# Nanobody design against an Anaerolineae response regulator

The target is a response regulator transcription factor from an Anaerolineae bacterium, possibly a single domain of it.

Target sequence: MSKVRVILADNESQVRQALHILLDHEMNMLVVGEASDAESLVEQTQISLPDLVLLDWELPGLSPTDPLSTLRSTCPNLQVIALSDWPGGQRQAIKAGANAFVSKVDSPERLLNALHAMDTKIKNS

Starting nanobody (VHH), numbered sequentially along the chain: QVQLVESGGGLVQAGGSLRLSCAASGFTSSNLVMRWYRQAPGKEREWVAAIVSDSGKTYYADSVKGRFTISRDNAKNTVYLQMNSLKPEDTAVYYCNVQEFINPRLSSSYWGQGTQVTVSA

Predicted starting complex, target first:
Amino acid sequence: MSKVRVILADNESQVRQALHILLDHEMNMLVVGEASDAESLVEQTQISLPDLVLLDWELPGLSPTDPLSTLRSTCPNLQVIALSDWPGGQRQAIKAGANAFVSKVDSPERLLNALHAMDTKIKNS
Amino acid sequence: QVQLVESGGGLVQAGGSLRLSCAASGFTSSNLVMRWYRQAPGKEREWVAAIVSDSGKTYYADSVKGRFTISRDNAKNTVYLQMNSLKPEDTAVYYCNVQEFINPRLSSSYWGQGTQVTVSA
């Protein structure tokens, strides 16, 4: 059974560490890269060819108008969970092409539920 | 200990086909991204195709889509590049590359020595 290959994209190393710990307990998730800004996210996506990005919606250098197109030129079926401190950003994130949105101020269970739903979607695609 | 051995190159007329092989061994992880690159004389090395070993998902450069197929032997870490409808501009040394993901934060990249493909008009 193949694992979901994940990049963690957030400018704060402690956030990436917390996401790593969370994902280490998920049998079907494998972290294959990390990025602290949009440029490194593009590079990591090209290197690892991930299935999923956990993407800080405020990641430095992310295009305000078309944030995902460069990633999807490399990986057309790339799934994106947008993460934000601002819960009201959900509509904008989904409109911009994120596949899911999780507020960083919600419980970890919200992210876990999104990850499990994404796992099912990726395996059926 | 890691070894990548390419084979299958040669001289072929335009419109013909070749199949390249890369026998890969010595990896400790099953989490690999296997790629073909090529380098024509006087040009920079360019990426051609990739396959994710676990899922079998494939990726291609625009210049080869529909003509080249990357595949993998499930029983071996051998990757293939089936090259059809070859053109003189496909002439290059073709390199096998393997990116091994050892743990969540560490990967290593390995290169073969290359195999020459020459496509005559």

All structures and outcomes below are a model's predictions, plausible but untested by experiment.

## 1. Positions 101 and 104

The first mutant combines F101->I and P104->G in the binder's CDR3. It ranks far lower than the template, the best design so far, which here is the starting nanobody. In the template, F101 rests against target V32 and S48, and P104 against target H20 and V31. The mutant cannot be placed reliably. Losing an aromatic surface and loosening the loop with glycine may both contribute.

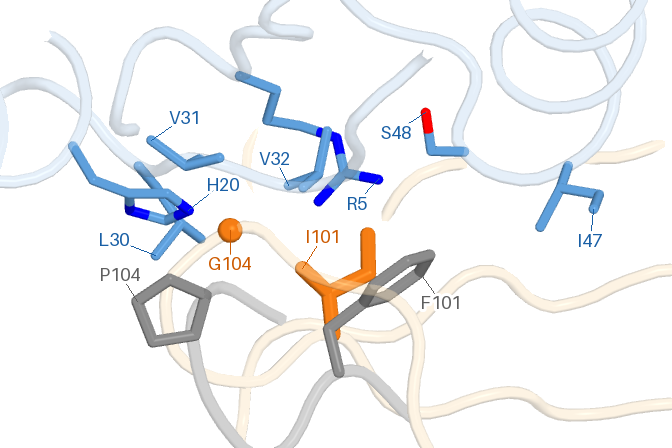
F101->I and P104->G near target H20, V31, V32 and S48, with old side chains gray, new ones orange and target residues blue. Throughout, dashed lines are the polar contacts of just the one model drawn; the discussion ignores those that don't recur across predictions.

## 2. Positions 101 and 105

Together, F101->N and R105->K in CDR3 are predicted to be strongly deleterious. Asparagine offers little nonpolar surface for target V32. Lysine keeps the charge that R105 uses to pair with target E34, but has a shorter reach. No dependable binding mode emerges, and the replacements cannot be judged separately.

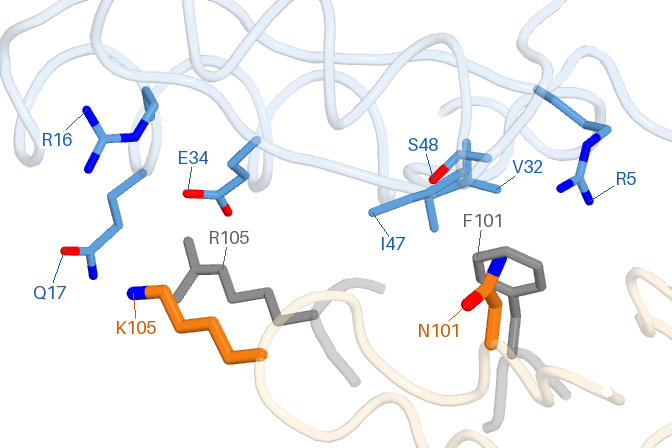
F101->N and R105->K beside target V32, E34 and S48.

## 3. Positions 52, 102 and 106

With V52->I in CDR2 and I102->Y and L106->D in CDR3, predicted binding is greatly reduced. Only V52 has steady target contacts in the template, with R5 and L49. The mutant's placement is uncertain. Isoleucine may crowd that site, or the other replacements may alter the shape of CDR3.

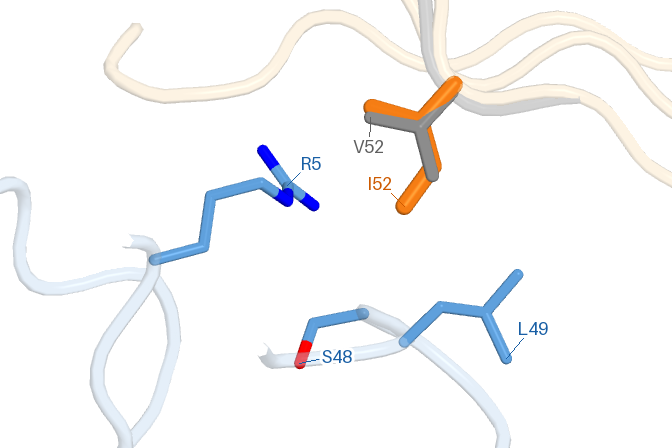
V52->I beside target R5, S48 and L49.

## 4. Position 57

The CDR2 replacement K57->R is predicted to be beneficial. Both residues form a salt bridge with target D51, so the contacts alone do not explain the gain. Arginine's broad guanidinium group may meet the carboxylate with better geometry. R57 is carried forward.

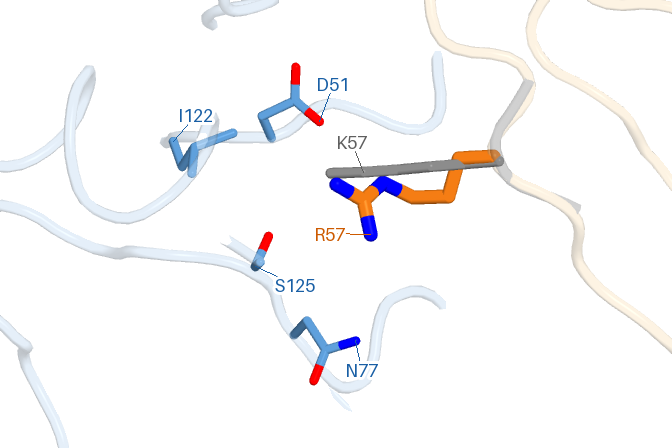
K57->R with target D51.

## 5. Positions 33, 54 and 59

A mutant carrying V33->I in CDR1 and D54->W and Y59->L in CDR2 ranks far lower. In the template, V33 only grazes the target, D54 touches target S2 and hydrogen-bonds to the K3 backbone, and Y59 lies against target L49 and C75. The model finds no convincing arrangement for the mutant. Bulky tryptophan at a small polar site is one possible cause.

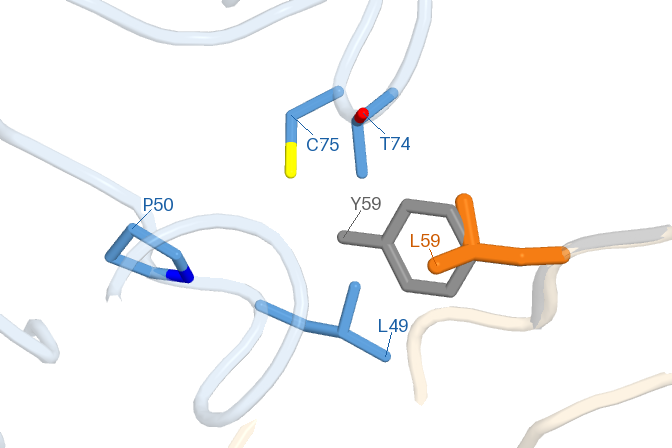
Y59->L near target L49, T74 and C75.

## 6. Positions 50 and 59

A50->V and Y59->N, both in CDR2, are predicted to boost binding greatly. Where alanine scarcely reaches target L49, valine nestles against both I47 and L49. N59 gives up tyrosine's contact with target C75, stays against L49 and hydrogen-bonds to the backbone of Q46, near a helix end.

The binder also shifts. Its R35 gains contact with target I47 and a hydrogen bond to S48, and its framework W47 meets target Q46. Hydrogen bonds from binder N31 to target R5, R35 to the Q46 backbone, and D54 to the K3 backbone are lost. A snugger fit around target I47 and L49 probably outweighs these losses. Both replacements join the template.

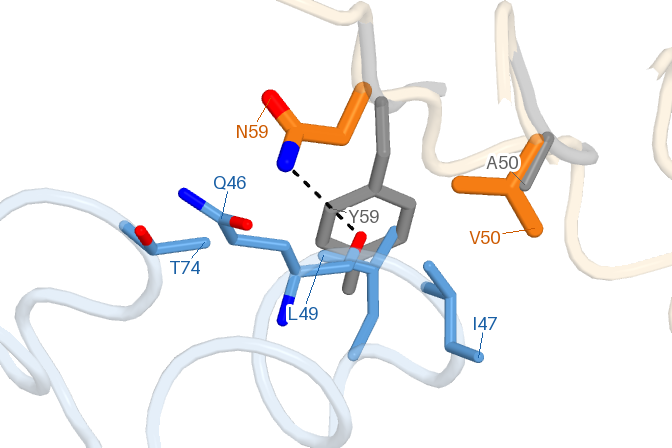
A50->V and Y59->N around target Q46, I47 and L49.

## 7. Positions 52, 101 and 104

Next come V52->E in CDR2 and F101->Y and P104->N in CDR3, and the mutant ranks much lower. E52 largely loses valine's contact with target R5 and L49, and forms no salt bridge with R5. Y101 preserves the ring's contacts, now with target L30 and V32. N104 stays against target M29 and adds hydrogen bonds to K3 and the V31 backbone.

Elsewhere, binder L106 reaches target V32, but N31 leaves target L30, N59 leaves L49, and R35 loses its bond to S48. The new bonds apparently cannot make up for a loosened central patch.

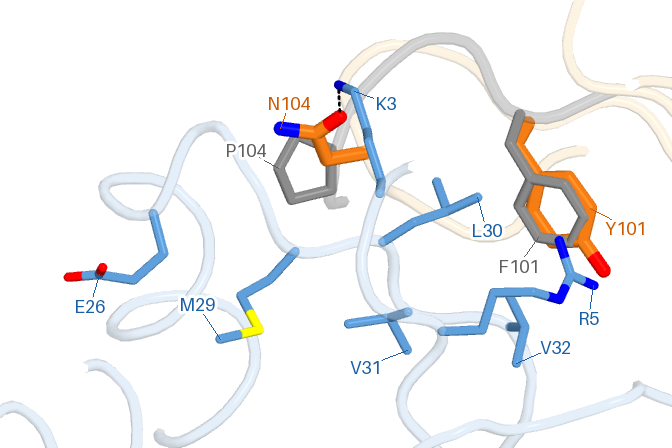
F101->Y and P104->N near target K3, M29, L30, V31 and V32.

## 8. Positions 103, 104 and 106

Predicted binding is improved by N103->K, P104->F and L106->G in CDR3. N103 only brushes target L30, whereas K103 lies against D24 and hydrogen-bonds to the backbone of L23, D24, E26 and M29. Lysine suits such a site, since a helix end exposes carbonyl oxygens to its ammonium group.

F104 trades proline's contact with target M29 for D24 and H25, and its backbone hydrogen-bonds to D24. Binder R105 loses its own contact with D24, and position 106 has no lasting contact before or after. The credit cannot be divided, and all three replacements are kept.

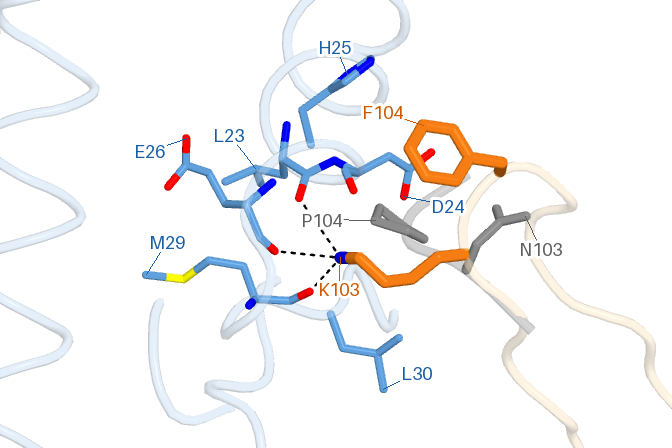
N103->K and P104->F beside target L23, D24, H25, E26 and M29.

## 9. Positions 52 and 59

The CDR2 pair V52->F and N59->V is predicted to diminish binding sharply. The model cannot settle on a placement. Phenylalanine may be too large for valine's place against target R5 and L49, and V59 cannot reproduce asparagine's side-chain hydrogen bonding near target Q46.

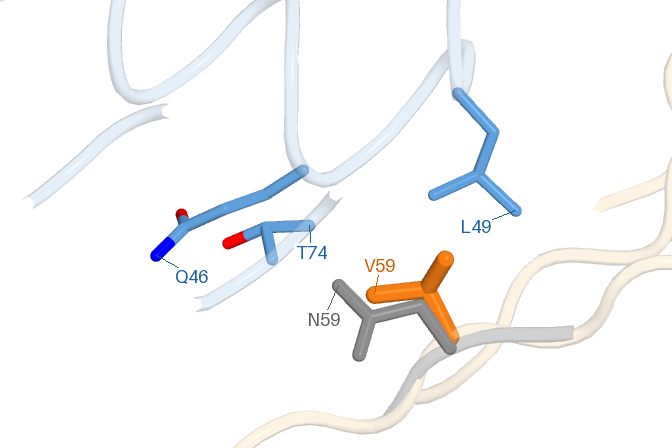
N59->V near target Q46 and L49.

## 10. Positions 57 and 58

With R57->N and T58->E in CDR2, the mutant ranks lower. In the current template, R57 pairs with target D51, lies along L49 and hydrogen-bonds to its backbone, despite the nearby positive charge of target R5. The shorter, neutral N57 retains only a glancing contact with L49. Position 58 hardly meets L49 with either side chain, so losing arginine is the likelier cause.

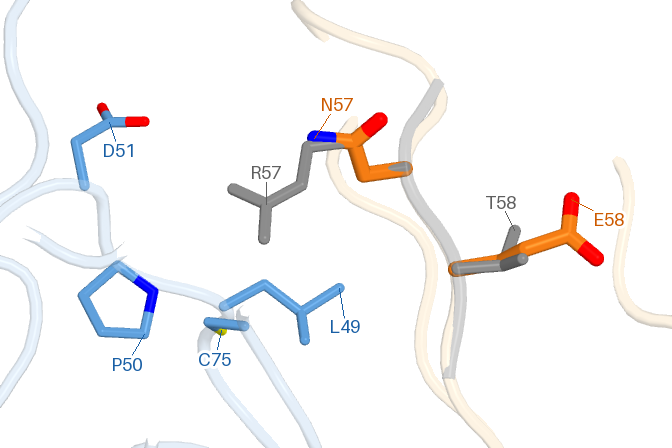
R57->N and T58->E near target L49, P50 and D51.

## 11. Position 57

On its own, R57->Y is predicted to be highly deleterious. Tyrosine cannot form the salt bridge with target D51, and the mutant has no well-defined position on the target. This isolated replacement suggests that an aromatic ring is a poor substitute for a long, positive side chain here.

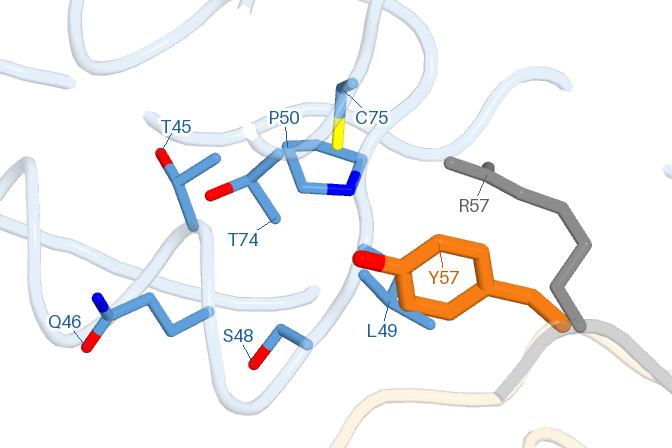
R57->Y near target L49, P50 and C75.

## 12. Positions 57, 103 and 104

Predicted binding is much reduced by R57->N in CDR2 with K103->N and F104->D in CDR3. N57 again loses the salt bridge and only skims target L49. Neither N103 nor D104 holds a steady contact, so the grip around target D24 disappears. Asparagine is probably too short to reach the carbonyls, and aspartate may be repelled by D24.

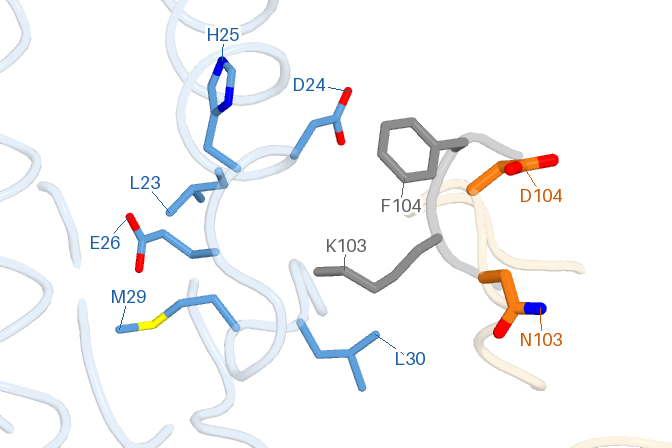
K103->N and F104->D near target L23, D24, H25, E26 and M29.

## 13. Positions 50 and 59

V50->T and N59->D preserve side-chain shape in CDR2, yet the mutant ranks far lower. Its docking is unreliable, so the explanation rests on chemistry. Threonine would bring a hydroxyl against nonpolar target I47 and L49. Aspartate lacks the amide hydrogens that asparagine can donate to the target's Q46 carbonyl.

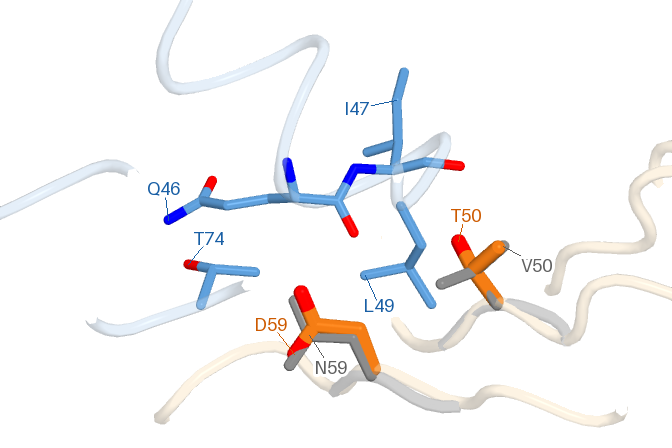
V50->T and N59->D around target Q46, I47 and L49.

## 14. Positions 57, 59 and 103

R57->K, N59->Y and K103->N restore starting residues in CDR2 and CDR3, and are predicted to diminish binding severely. No trustworthy complex results. K57 could still pair with target D51, but the bonds from N59 to target Q46 and from K103 to the backbone around target D24 are at stake. Tyrosine may also fit poorly in the shifted arrangement.

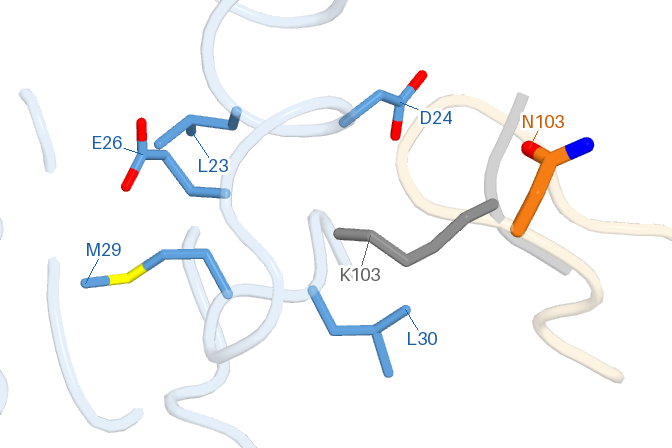
K103->N beside target L23, D24, E26 and M29.

## 15. Positions 33, 54 and 57

The combination of V33->E in CDR1 with D54->Y and R57->S in CDR2 ranks far below the template. The model leaves its orientation unresolved. Glutamate would put a charge near target I47, although also near R5. Tyrosine replaces the aspartate that now hydrogen-bonds to target S2, and serine cannot form a salt bridge with D51. Any of these could contribute.

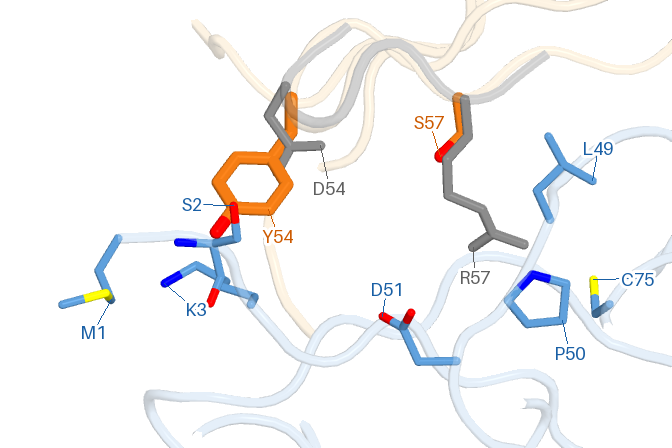
D54->Y and R57->S near target S2, K3, L49 and D51.

## 16. Positions 57, 103 and 104

Taken together, R57->F in CDR2 and K103->D and F104->H in CDR3 are predicted to be very deleterious. The binder finds no credible fit. F57 removes the charge facing target D51, D103 would present a negative charge to carbonyl oxygens and target D24, and H104 offers a smaller, more polar ring to target H25.

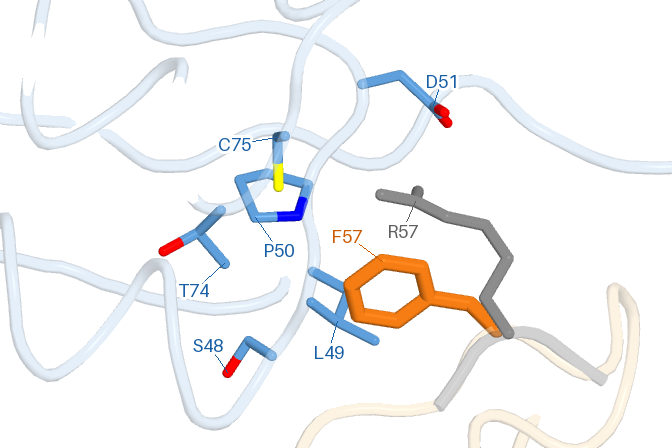
R57->F near target L49, P50 and D51.

## 17. Position 35

The single replacement R35->M, at the end of CDR1, greatly reduces predicted binding. Methionine still lies against target I47, but loses arginine's hydrogen bonds to the I47 backbone and to S48. Since the nonpolar contact survives, the polar head appears to be what matters.

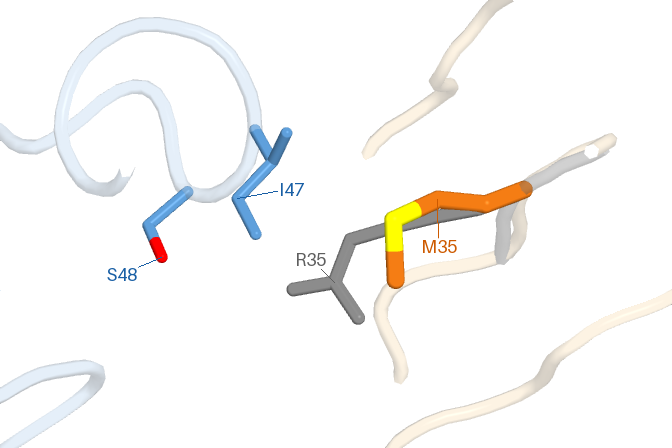
R35->M beside target I47 and S48.

## The resulting design

The best design overall is mutant 8, which carries A50->V, K57->R, Y59->N, N103->K, P104->F and L106->G. It ranks far higher than the starting nanobody, and its interface is predicted with confidence.

Final sequence: QVQLVESGGGLVQAGGSLRLSCAASGFTSSNLVMRWYRQAPGKEREWVAVIVSDSGRTNYADSVKGRFTISRDNAKNTVYLQMNSLKPEDTAVYYCNVQEFIKFRGSSSYWGQGTQVTVSA

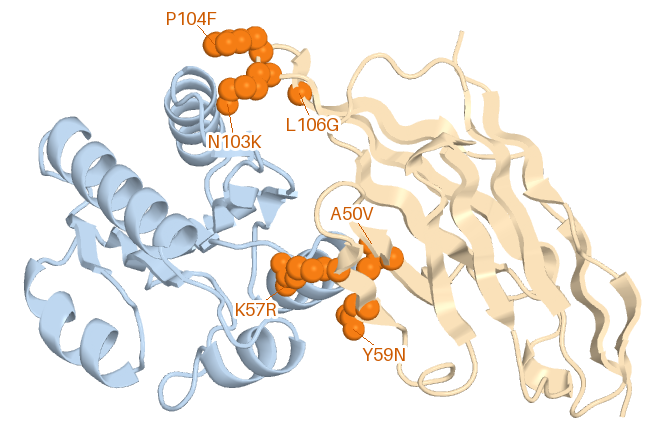
The whole final complex, with the target pale blue, the binder pale orange and side chains that differ from the start as orange spheres.

## What the target wants

The predictions favor compact nonpolar side chains around target I47 and L49, supplied by binder V50 and V52 with support from W47. Hydrogen-bond donors border this patch: binder R35 serves target I47 and S48, and N59 serves the Q46 backbone. Binder R57 provides a long, positive partner for target D51, while D54 bonds to target S2.

In CDR3, the favored arrangement has an aromatic ring at 101 against target L30 and V32, lysine at 103 reaching the backbone around target D24, and phenylalanine at 104 against D24 and H25.

The clearest evidence, from single replacements, favors arginine over methionine at 35 and over lysine or tyrosine at 57. Combined replacements suggest, less firmly, avoiding polar residues at 50, larger or charged residues at 52, bulky rings at 54, loss of the amide at 59, and acidic residues at 103 or 104.